# Shaping a minibinder against a ribbon-helix-helix protein

The target was a ribbon-helix-helix domain-containing protein from Azospirillum agricola, and the sequence used may represent just one domain of it. Its binding site combined a largely nonpolar helical surface with neighbouring strand and loop residues.

Target sequence: MIHLENSAARNAPSSPASPAPADAADLISWPLVVARTIPLDGRHVRLRLETAVWDGLEAIAAEEGRGVRDLCGELDAARPANTPLTSAIRNHVLAHFRNAAQR

Starting design, an 86-residue minibinder: DEEEEEEEEAERRFLKLQLSRTFEDASELLEKRFSKGNISKDELRYIKVALSFAFNNERNGSIDYLKYALEILEELIRIFRKILSD

This is the structural model for those sequences.
């Protein structure tokens, strides 16, 4: 029996806890949006992002040996003027793991 | 104008139907992937992020957001079909 209760450890240490997803539809649970305030070069920005995106940002930052704040600052500086920061972050995280999943 | 609004509503409804079918296709494919076992952390993160985006764009419901949701899901399907075929 597979239990895909996330592994933090999926909310519980017990192995056979439902709800390891029985099918992929269970992975499409209503995405939780979490707001965090990030200090960016003399200002504070409140970002509303899905938990999966926050987790992804933290993973990318850790791989690069840097903080999430620094990564967000780089994305903010590099984004086109008509692209919201949240969009730049989401696209970056998606592209990163899309590429990583193929390796 | 009334005619333009009706055309946009018809396109939105069509895209929602396409999206519903595409979500089903992705779900079936991911079930096969999970059944195979040994899913990597990167695969799992890609799945979670992609599905979160597709879901959020579907909820927005504008034509551009629905098209983006389809693009995201179709890419996920293409990638996992390739992964499963290898």
């Amino acid at each position: 029996m597979i239990h895909l209760e996330n592994s933090a450890a999926r909310n519980a240490p017990s192995s056979p806890a439902s709800p390891a997803p029985a099918d992929a539809a269970d992975l499409i649970s209503w995405p939780l949006v979490v707001a965090r305030t990030i200090p960016l070069d003399g200002r504070h920005v409140r970002l509303r992002l899905e938990t999966a995106v926050w987790d992804g940002l933290e993973a990318i930052a850790a791989e690069e040996g840097r903080g999430v704040r620094d990564l967000c600052g780089e994305l903010d500086a590099a984004r086109p003027a008509n692209t919201p920061l949240t969009s730049a972050i989401r696209n970056h995280v998606l592209a990163h793991f899309r590429n990583a999943a193929q390796r | 104008d009334e005619e333009e609004e009706e055309e946009e509503e018809a396109e939105r409804r069509f895209l929602k139907l396409q999206l519903s079918r595409t979500f089903e296709d992705a779900s079936e494919l991911l079930e096969k992937r999970f059944s195979k076992g040994n899913i990597s952390k990167d695969e799992l993160r890609y799945i979670k992020v992609a599905l979160s985006f597709a879901f959020n764009n579907e909820r927005n419901g504008s034509i551009d957001y629905l098209k983006y949701a389809l693009e995201i899901l179709e890419e996920l399907i293409r990638i996992f079909r390739k992964i499963l075929s290898d």

The binder's second helix supplied most of the starting interface, lying against target residues that included Leu27, Glu50, Leu94, Phe97 and Ala101. Its third helix reached the target's Asn91, Arg98 and Gln102.

All structures and changes in binding described here were predicted by a computer model of the interface, and none was measured. Each mutant carried one swap and was compared with the working design, the best sequence up to that point.

## 1. D42L

The D42L swap was predicted to be deleterious. Asp42, in the binder's second helix, had touched the target's Ala100 and sat near the like-charged Glu63. Leucine removed that charge and added packing on the target's Phe97, which would ordinarily seem helpful. However, the binder shifted, its Glu43 leaving the target's Ala101 and its Phe55 leaving Ile28. Those losses may have outweighed the local gain.

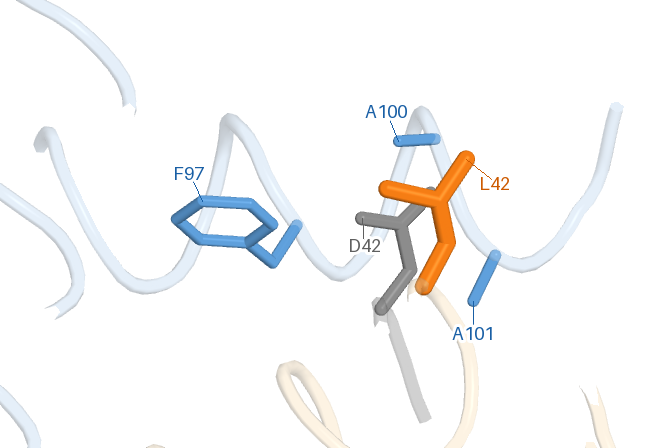
The D42L swap beside the target's Phe97, Ala100 and Ala101, with the old side chain in gray, the new one in orange and target residues in blue. Throughout, dashed lines are the polar contacts of just the one model drawn; a bond that most other predictions lack is treated as absent in the text.

## 2. F34M

The predicted effect of F34M was neutral. Phe34, in the binder's first helix, had no consistent contact with the target, whereas the flexible methionine reached the target's Asp23 and Leu27. The binder also moved, bringing its Leu44 and Lys48 against Leu27. Additional contacts thus did not guarantee a better design, and the swap was not kept.

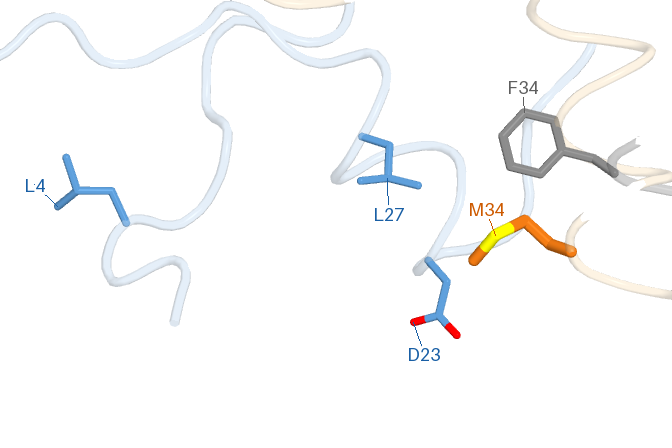
The F34M swap with the target's Leu4, Asp23 and Leu27.

## 3. S52Y

S52Y was predicted to weaken binding severely. The small Ser52, in the binder's second helix, had rested against Glu50 on a target strand. With tyrosine there, the model could not place the binder reliably, so no new contacts could be read. The aromatic ring probably needed more room than this part of the interface offered.

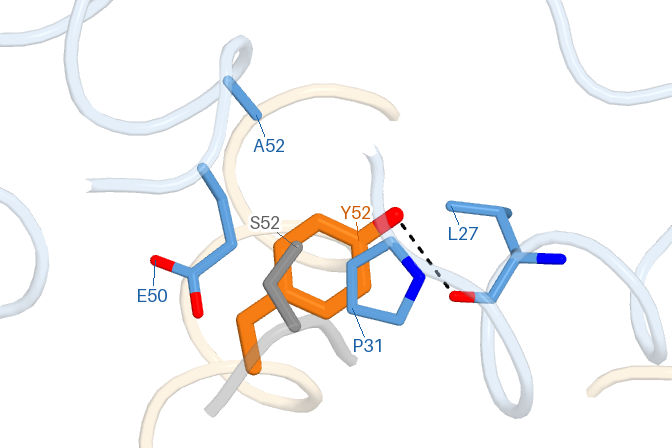
The S52Y swap with the target's Leu27, Pro31, Glu50 and Ala52.

## 4. Y46W

With Y46W, the modelled interaction got much weaker. Tyr46, in the binder's second helix, had lain across the target's Leu94, Phe97, Arg98 and Ala101. Tryptophan kept these contacts except the one with Leu94. Its larger ring system may have fitted the helical surface less well, although the contacts alone did not account for so large a penalty.

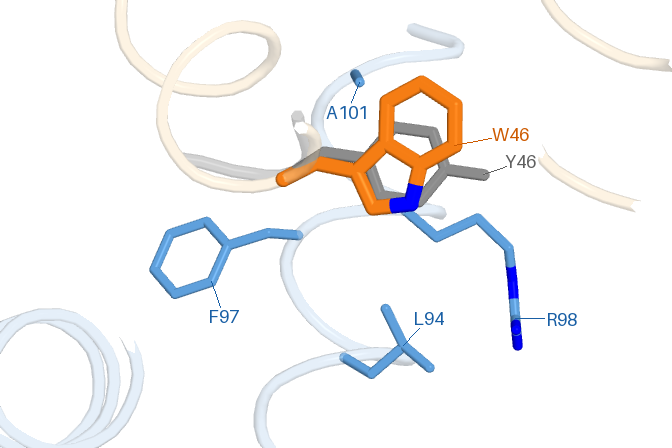
The Y46W swap with the target's Leu94, Phe97, Arg98 and Ala101.

## 5. E43D

The predicted effect of E43D was negative. Glu43, in the binder's second helix, had packed against the target's Ala101. Aspartate carried the same charge on a side chain one methylene shorter and only grazed that alanine, and the binder settled into a different position. This suggested that the reach of glutamate mattered. The starting sequence remained the working design.

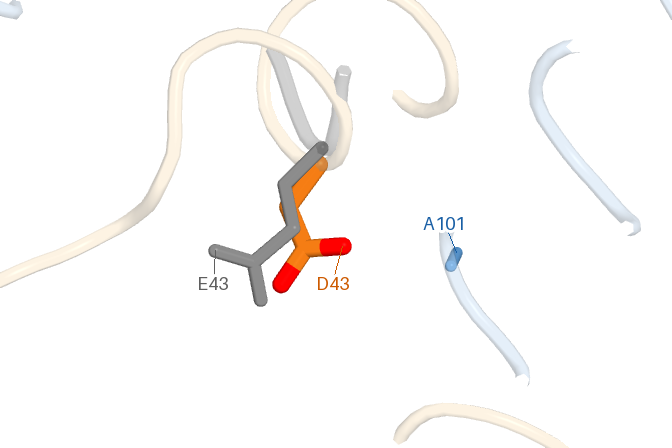
The E43D swap beside the target's Ala101.

## 6. L30Y

L30Y was predicted to be beneficial. Leu30, in the binder's first helix, had made no lasting contact with the target. Tyrosine packed against the target's Ala24 and Leu27 and formed a hydrogen bond to the backbone of Pro21. As the binder repositioned, its Phe34 met the target's Pro21 and Ala22, and its Leu44 met Ala20.

Some packing was given up, including that of the binder's Phe53 on the target's Leu94. The longer aromatic side chain apparently more than compensated by engaging the target's loop and adjoining helix. This mutant became the working design.

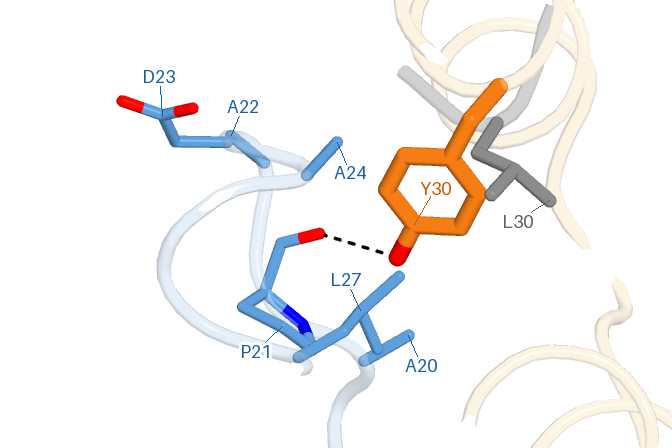
The L30Y swap with the target's Ala20 to Ala24 and Leu27.

## 7. D42S

D42S left predicted binding essentially unchanged. In the working design, the binder's Asp42 touched the target's Phe97 and Ala100 and still lay near Glu63. Serine removed the like-charge pairing and exchanged the Phe97 contact for one with the target's Ala101. Since neither serine nor leucine had helped, repulsion from Glu63 was probably not a major liability. Asp42 was retained.

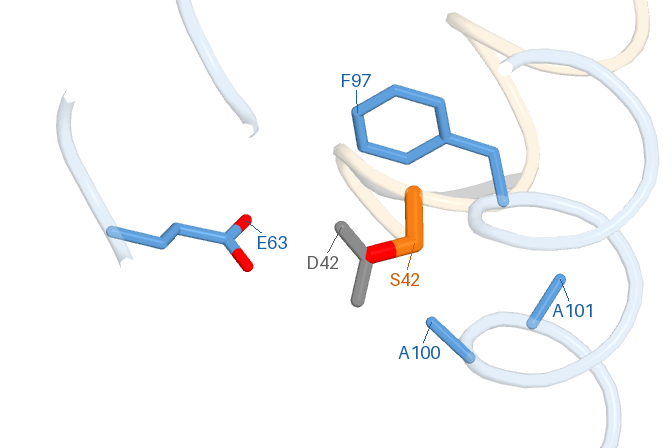
The D42S swap with the target's Glu63, Phe97, Ala100 and Ala101.

## 8. E75Q

E75Q was predicted to be neutral. Glu75, in the binder's third helix, had packed against the target's Arg98 and formed a salt bridge with it. Uncharged glutamine could not form that bridge and scarcely reached the arginine. The ion pair seemed to contribute little, as is common where water competes for charged groups. The swap was set aside.

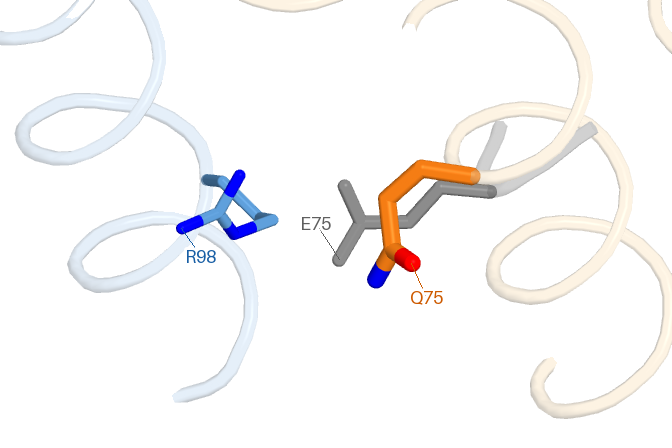
The E75Q swap beside the target's Arg98.

## 9. E43D

Made this time alongside Tyr30, E43D was predicted to be strongly deleterious. Aspartate again all but lost the contact that the binder's Glu43 had made with the target's Ala101. The binder shifted and regained some of its original packing, but its Tyr30 lost both the hydrogen bond to the target's Pro21 and the contact with Ala24. The penalty may have been greater here because the movement disturbed the recently gained first-helix contacts.

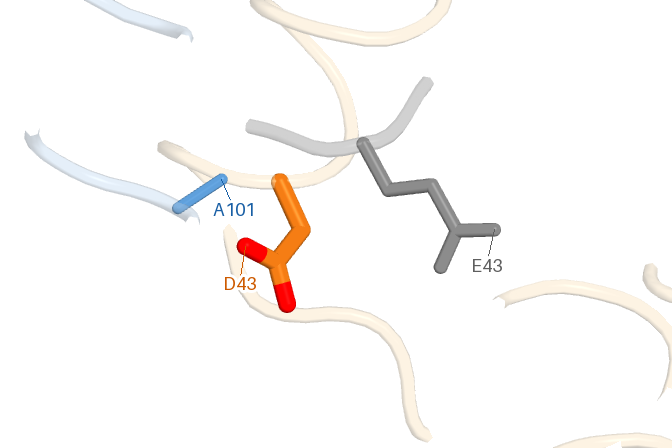
The E43D swap in the Tyr30 design, beside the target's Ala101.

## 10. S27T

The modelled interaction got neither stronger nor weaker with S27T. Ser27, in the binder's first helix, had only brushed the target's Ala24, and threonine, with its extra methyl group, packed against it. The binder's Ile39 and Ile47 also reached the target's Ala20 and Leu27, respectively. These additions were apparently too minor to matter, and serine stayed.

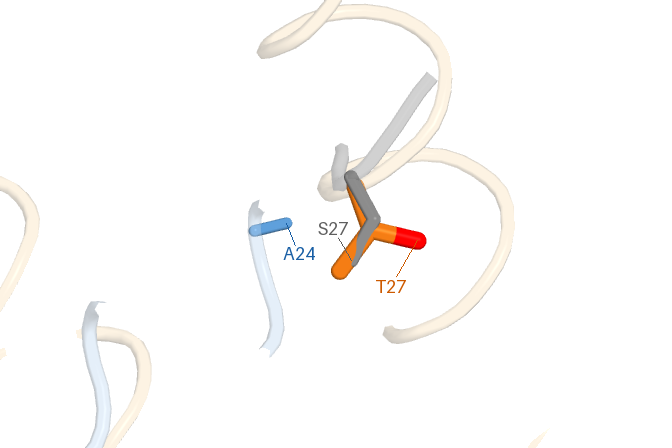
The S27T swap beside the target's Ala24.

## 11. E43N

E43N had a strongly negative predicted effect. Like aspartate, asparagine was shorter than the binder's Glu43 and made only marginal contact with the target's Ala101. The binder moved again, pulling its Tyr30 away from the target's Pro21 backbone and Ala24, and a new salt bridge between its Lys48 and the target's Asp26 did not compensate. Charged and uncharged replacements had now both fared poorly, pointing to side-chain length as the likely requirement.

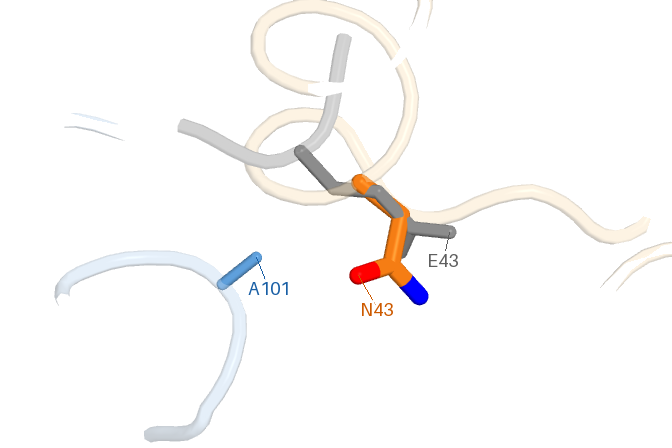
The E43N swap beside the target's Ala101.

## 12. F53I

F53I was predicted to strengthen binding. In the working design, Phe53 of the binder's second helix packed only against the target's Arg90. Isoleucine kept that contact and added the target's Glu50, Val53 and Leu94, suggesting that a compact, branched side chain nestled into this spot better than a flat ring.

Elsewhere, the binder's Glu31 gained a hydrogen bond to the backbone of the target's Ala24, and its Tyr46 regained the target's Ala101 while losing Leu94. This mutant, carrying both L30Y and F53I, became the working design.

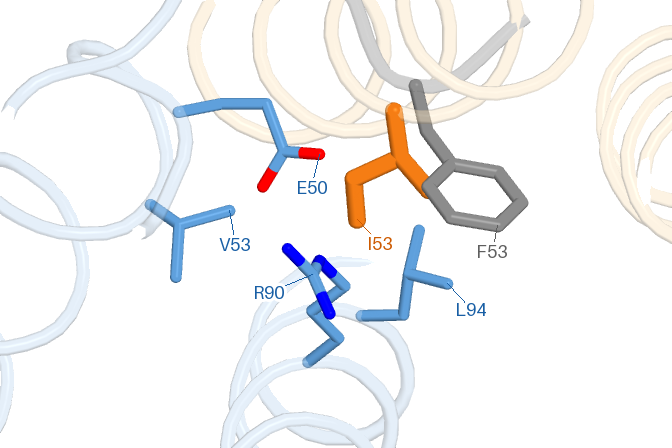
The F53I swap with the target's Glu50, Val53, Arg90 and Leu94.

## 13. F23Y

For F23Y, the predicted effect was negligible. Neither phenylalanine nor tyrosine at this position in the binder's first helix made a persistent contact with the target. The added hydroxyl evidently found no partner across the interface, and the swap was not adopted.

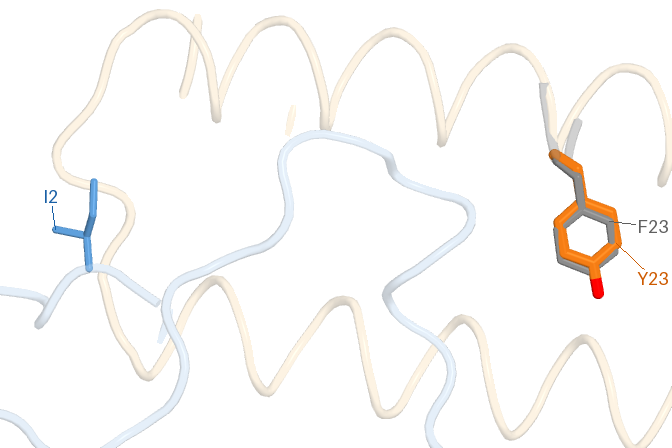
The F23Y swap with the target's Ile2.

## 14. E75D

E75D was predicted to have no appreciable effect on binding. Aspartate preserved the salt bridge between the binder's position 75 and the target's Arg98, but lost the packing that glutamate had provided. Together with the glutamine mutant, this suggested a tolerant position, where either the charge or the length could be given up. Glu75 remained.

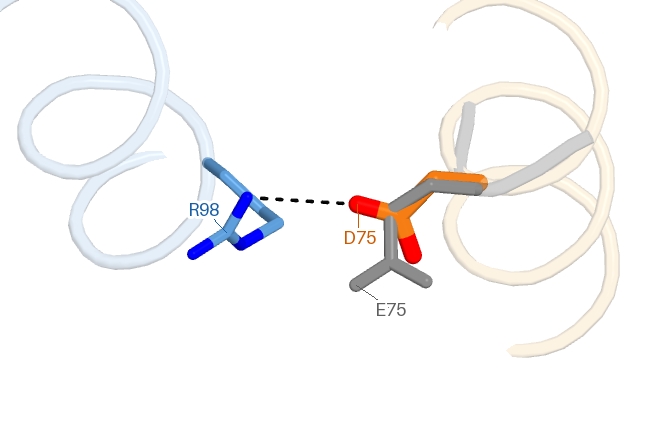
The E75D swap beside the target's Arg98.

## 15. Y30W

Y30W was neutral in the model. Tryptophan preserved the packing of the binder's Tyr30 on the target's Ala24 and Leu27, but lost contact with Pro21, including the backbone hydrogen bond. The tyrosine hydroxyl was therefore probably dispensable, and the advantage over leucine more likely came from placing an aromatic ring on this nonpolar patch. Tyrosine was kept.

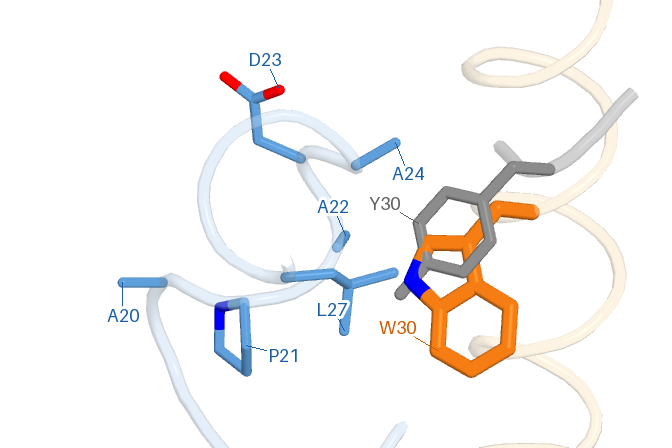
The Y30W swap with the target's Ala20 to Ala24 and Leu27.

## 16. R59E

The charge reversal R59E was predicted to be neutral. Arg59, in the binder's second helix, had packed against the target's Leu32, whereas glutamate formed a salt bridge with the target's Arg90. The binder's Glu31 meanwhile lost its hydrogen bond to the target's Ala24. Gains and losses may have cancelled, and the working design was unchanged.

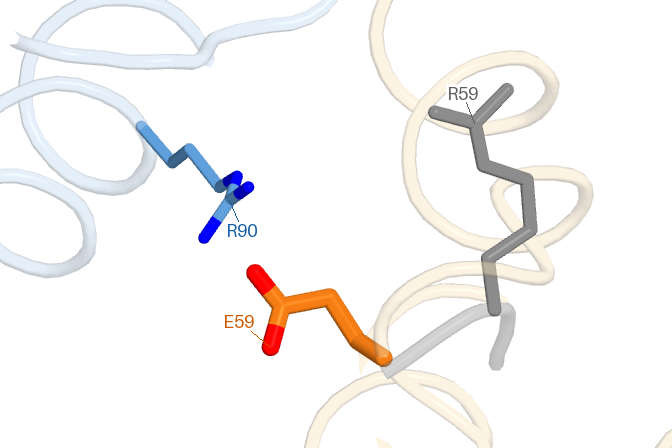
The R59E swap beside the target's Arg90, with the old binder superimposed on the new pose.

## 17. F55V

F55V made no clear difference to the modelled interaction. Phe55, in the binder's second helix, had touched the target's Ile28 and Leu32. The smaller valine kept only the Leu32 contact, while the binder's Arg59 gained packing on the target's Trp30. A large ring seemed unnecessary here, but valine offered no advantage and was not carried forward.

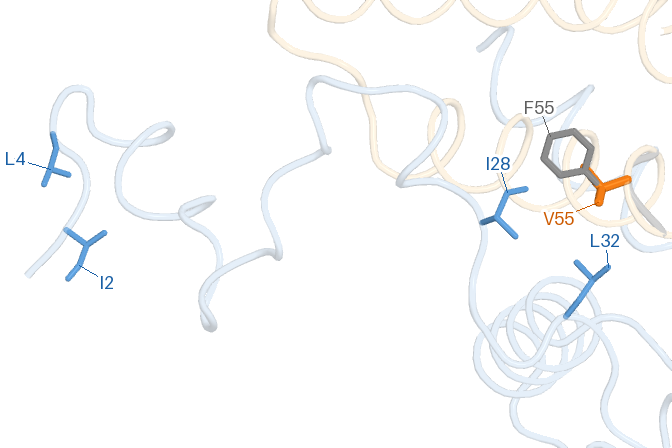
The F55V swap with the target's Ile2, Leu4, Ile28 and Leu32.

## The final design and the target's preferences

The best design combined L30Y and F53I. Its interface was modelled with confidence, and its predicted binding was much stronger than that of the starting design.

Final sequence: DEEEEEEEEAERRFLKLQLSRTFEDASELYEKRFSKGNISKDELRYIKVALSIAFNNERNGSIDYLKYALEILEELIRIFRKILSD

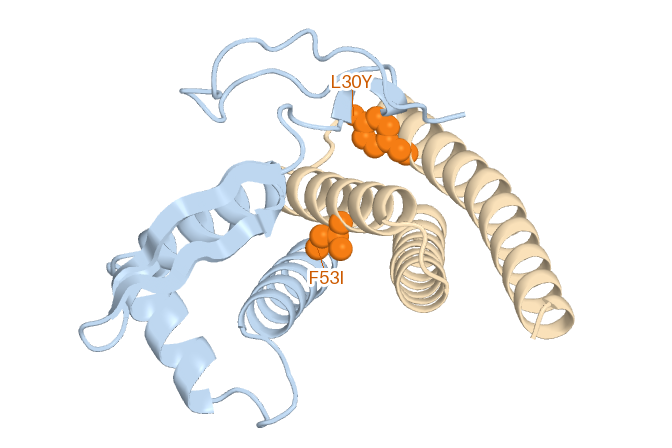
The final complex, with the target in pale blue, the binder in pale orange and the side chains that differ from the start as orange spheres.

The predictions favored an interface carried by the binder's second helix and extended by its first. Binder position 30 called for an aromatic side chain, tyrosine or tryptophan, against the target's Ala24 and Leu27. Position 53 did better with branched isoleucine than with phenylalanine among the target's Glu50, Val53, Arg90 and Leu94. The predictions also favored keeping the binder's Glu43 within reach of the target's Ala101, its Tyr46 against the target's Phe97 and Arg98, and its small Ser52 beside the target's Glu50.

The changes to avoid in the binder were a shorter side chain at position 43, tyrosine at 52, tryptophan at 46 and leucine at 42. The swaps tried at binder positions 23, 27, 34, 55, 59 and 75 were tolerated without predicted benefit. Overall, the model rewarded side chains whose size and shape matched the target's surface, and responded little to the salt bridges made or broken at positions 59 and 75.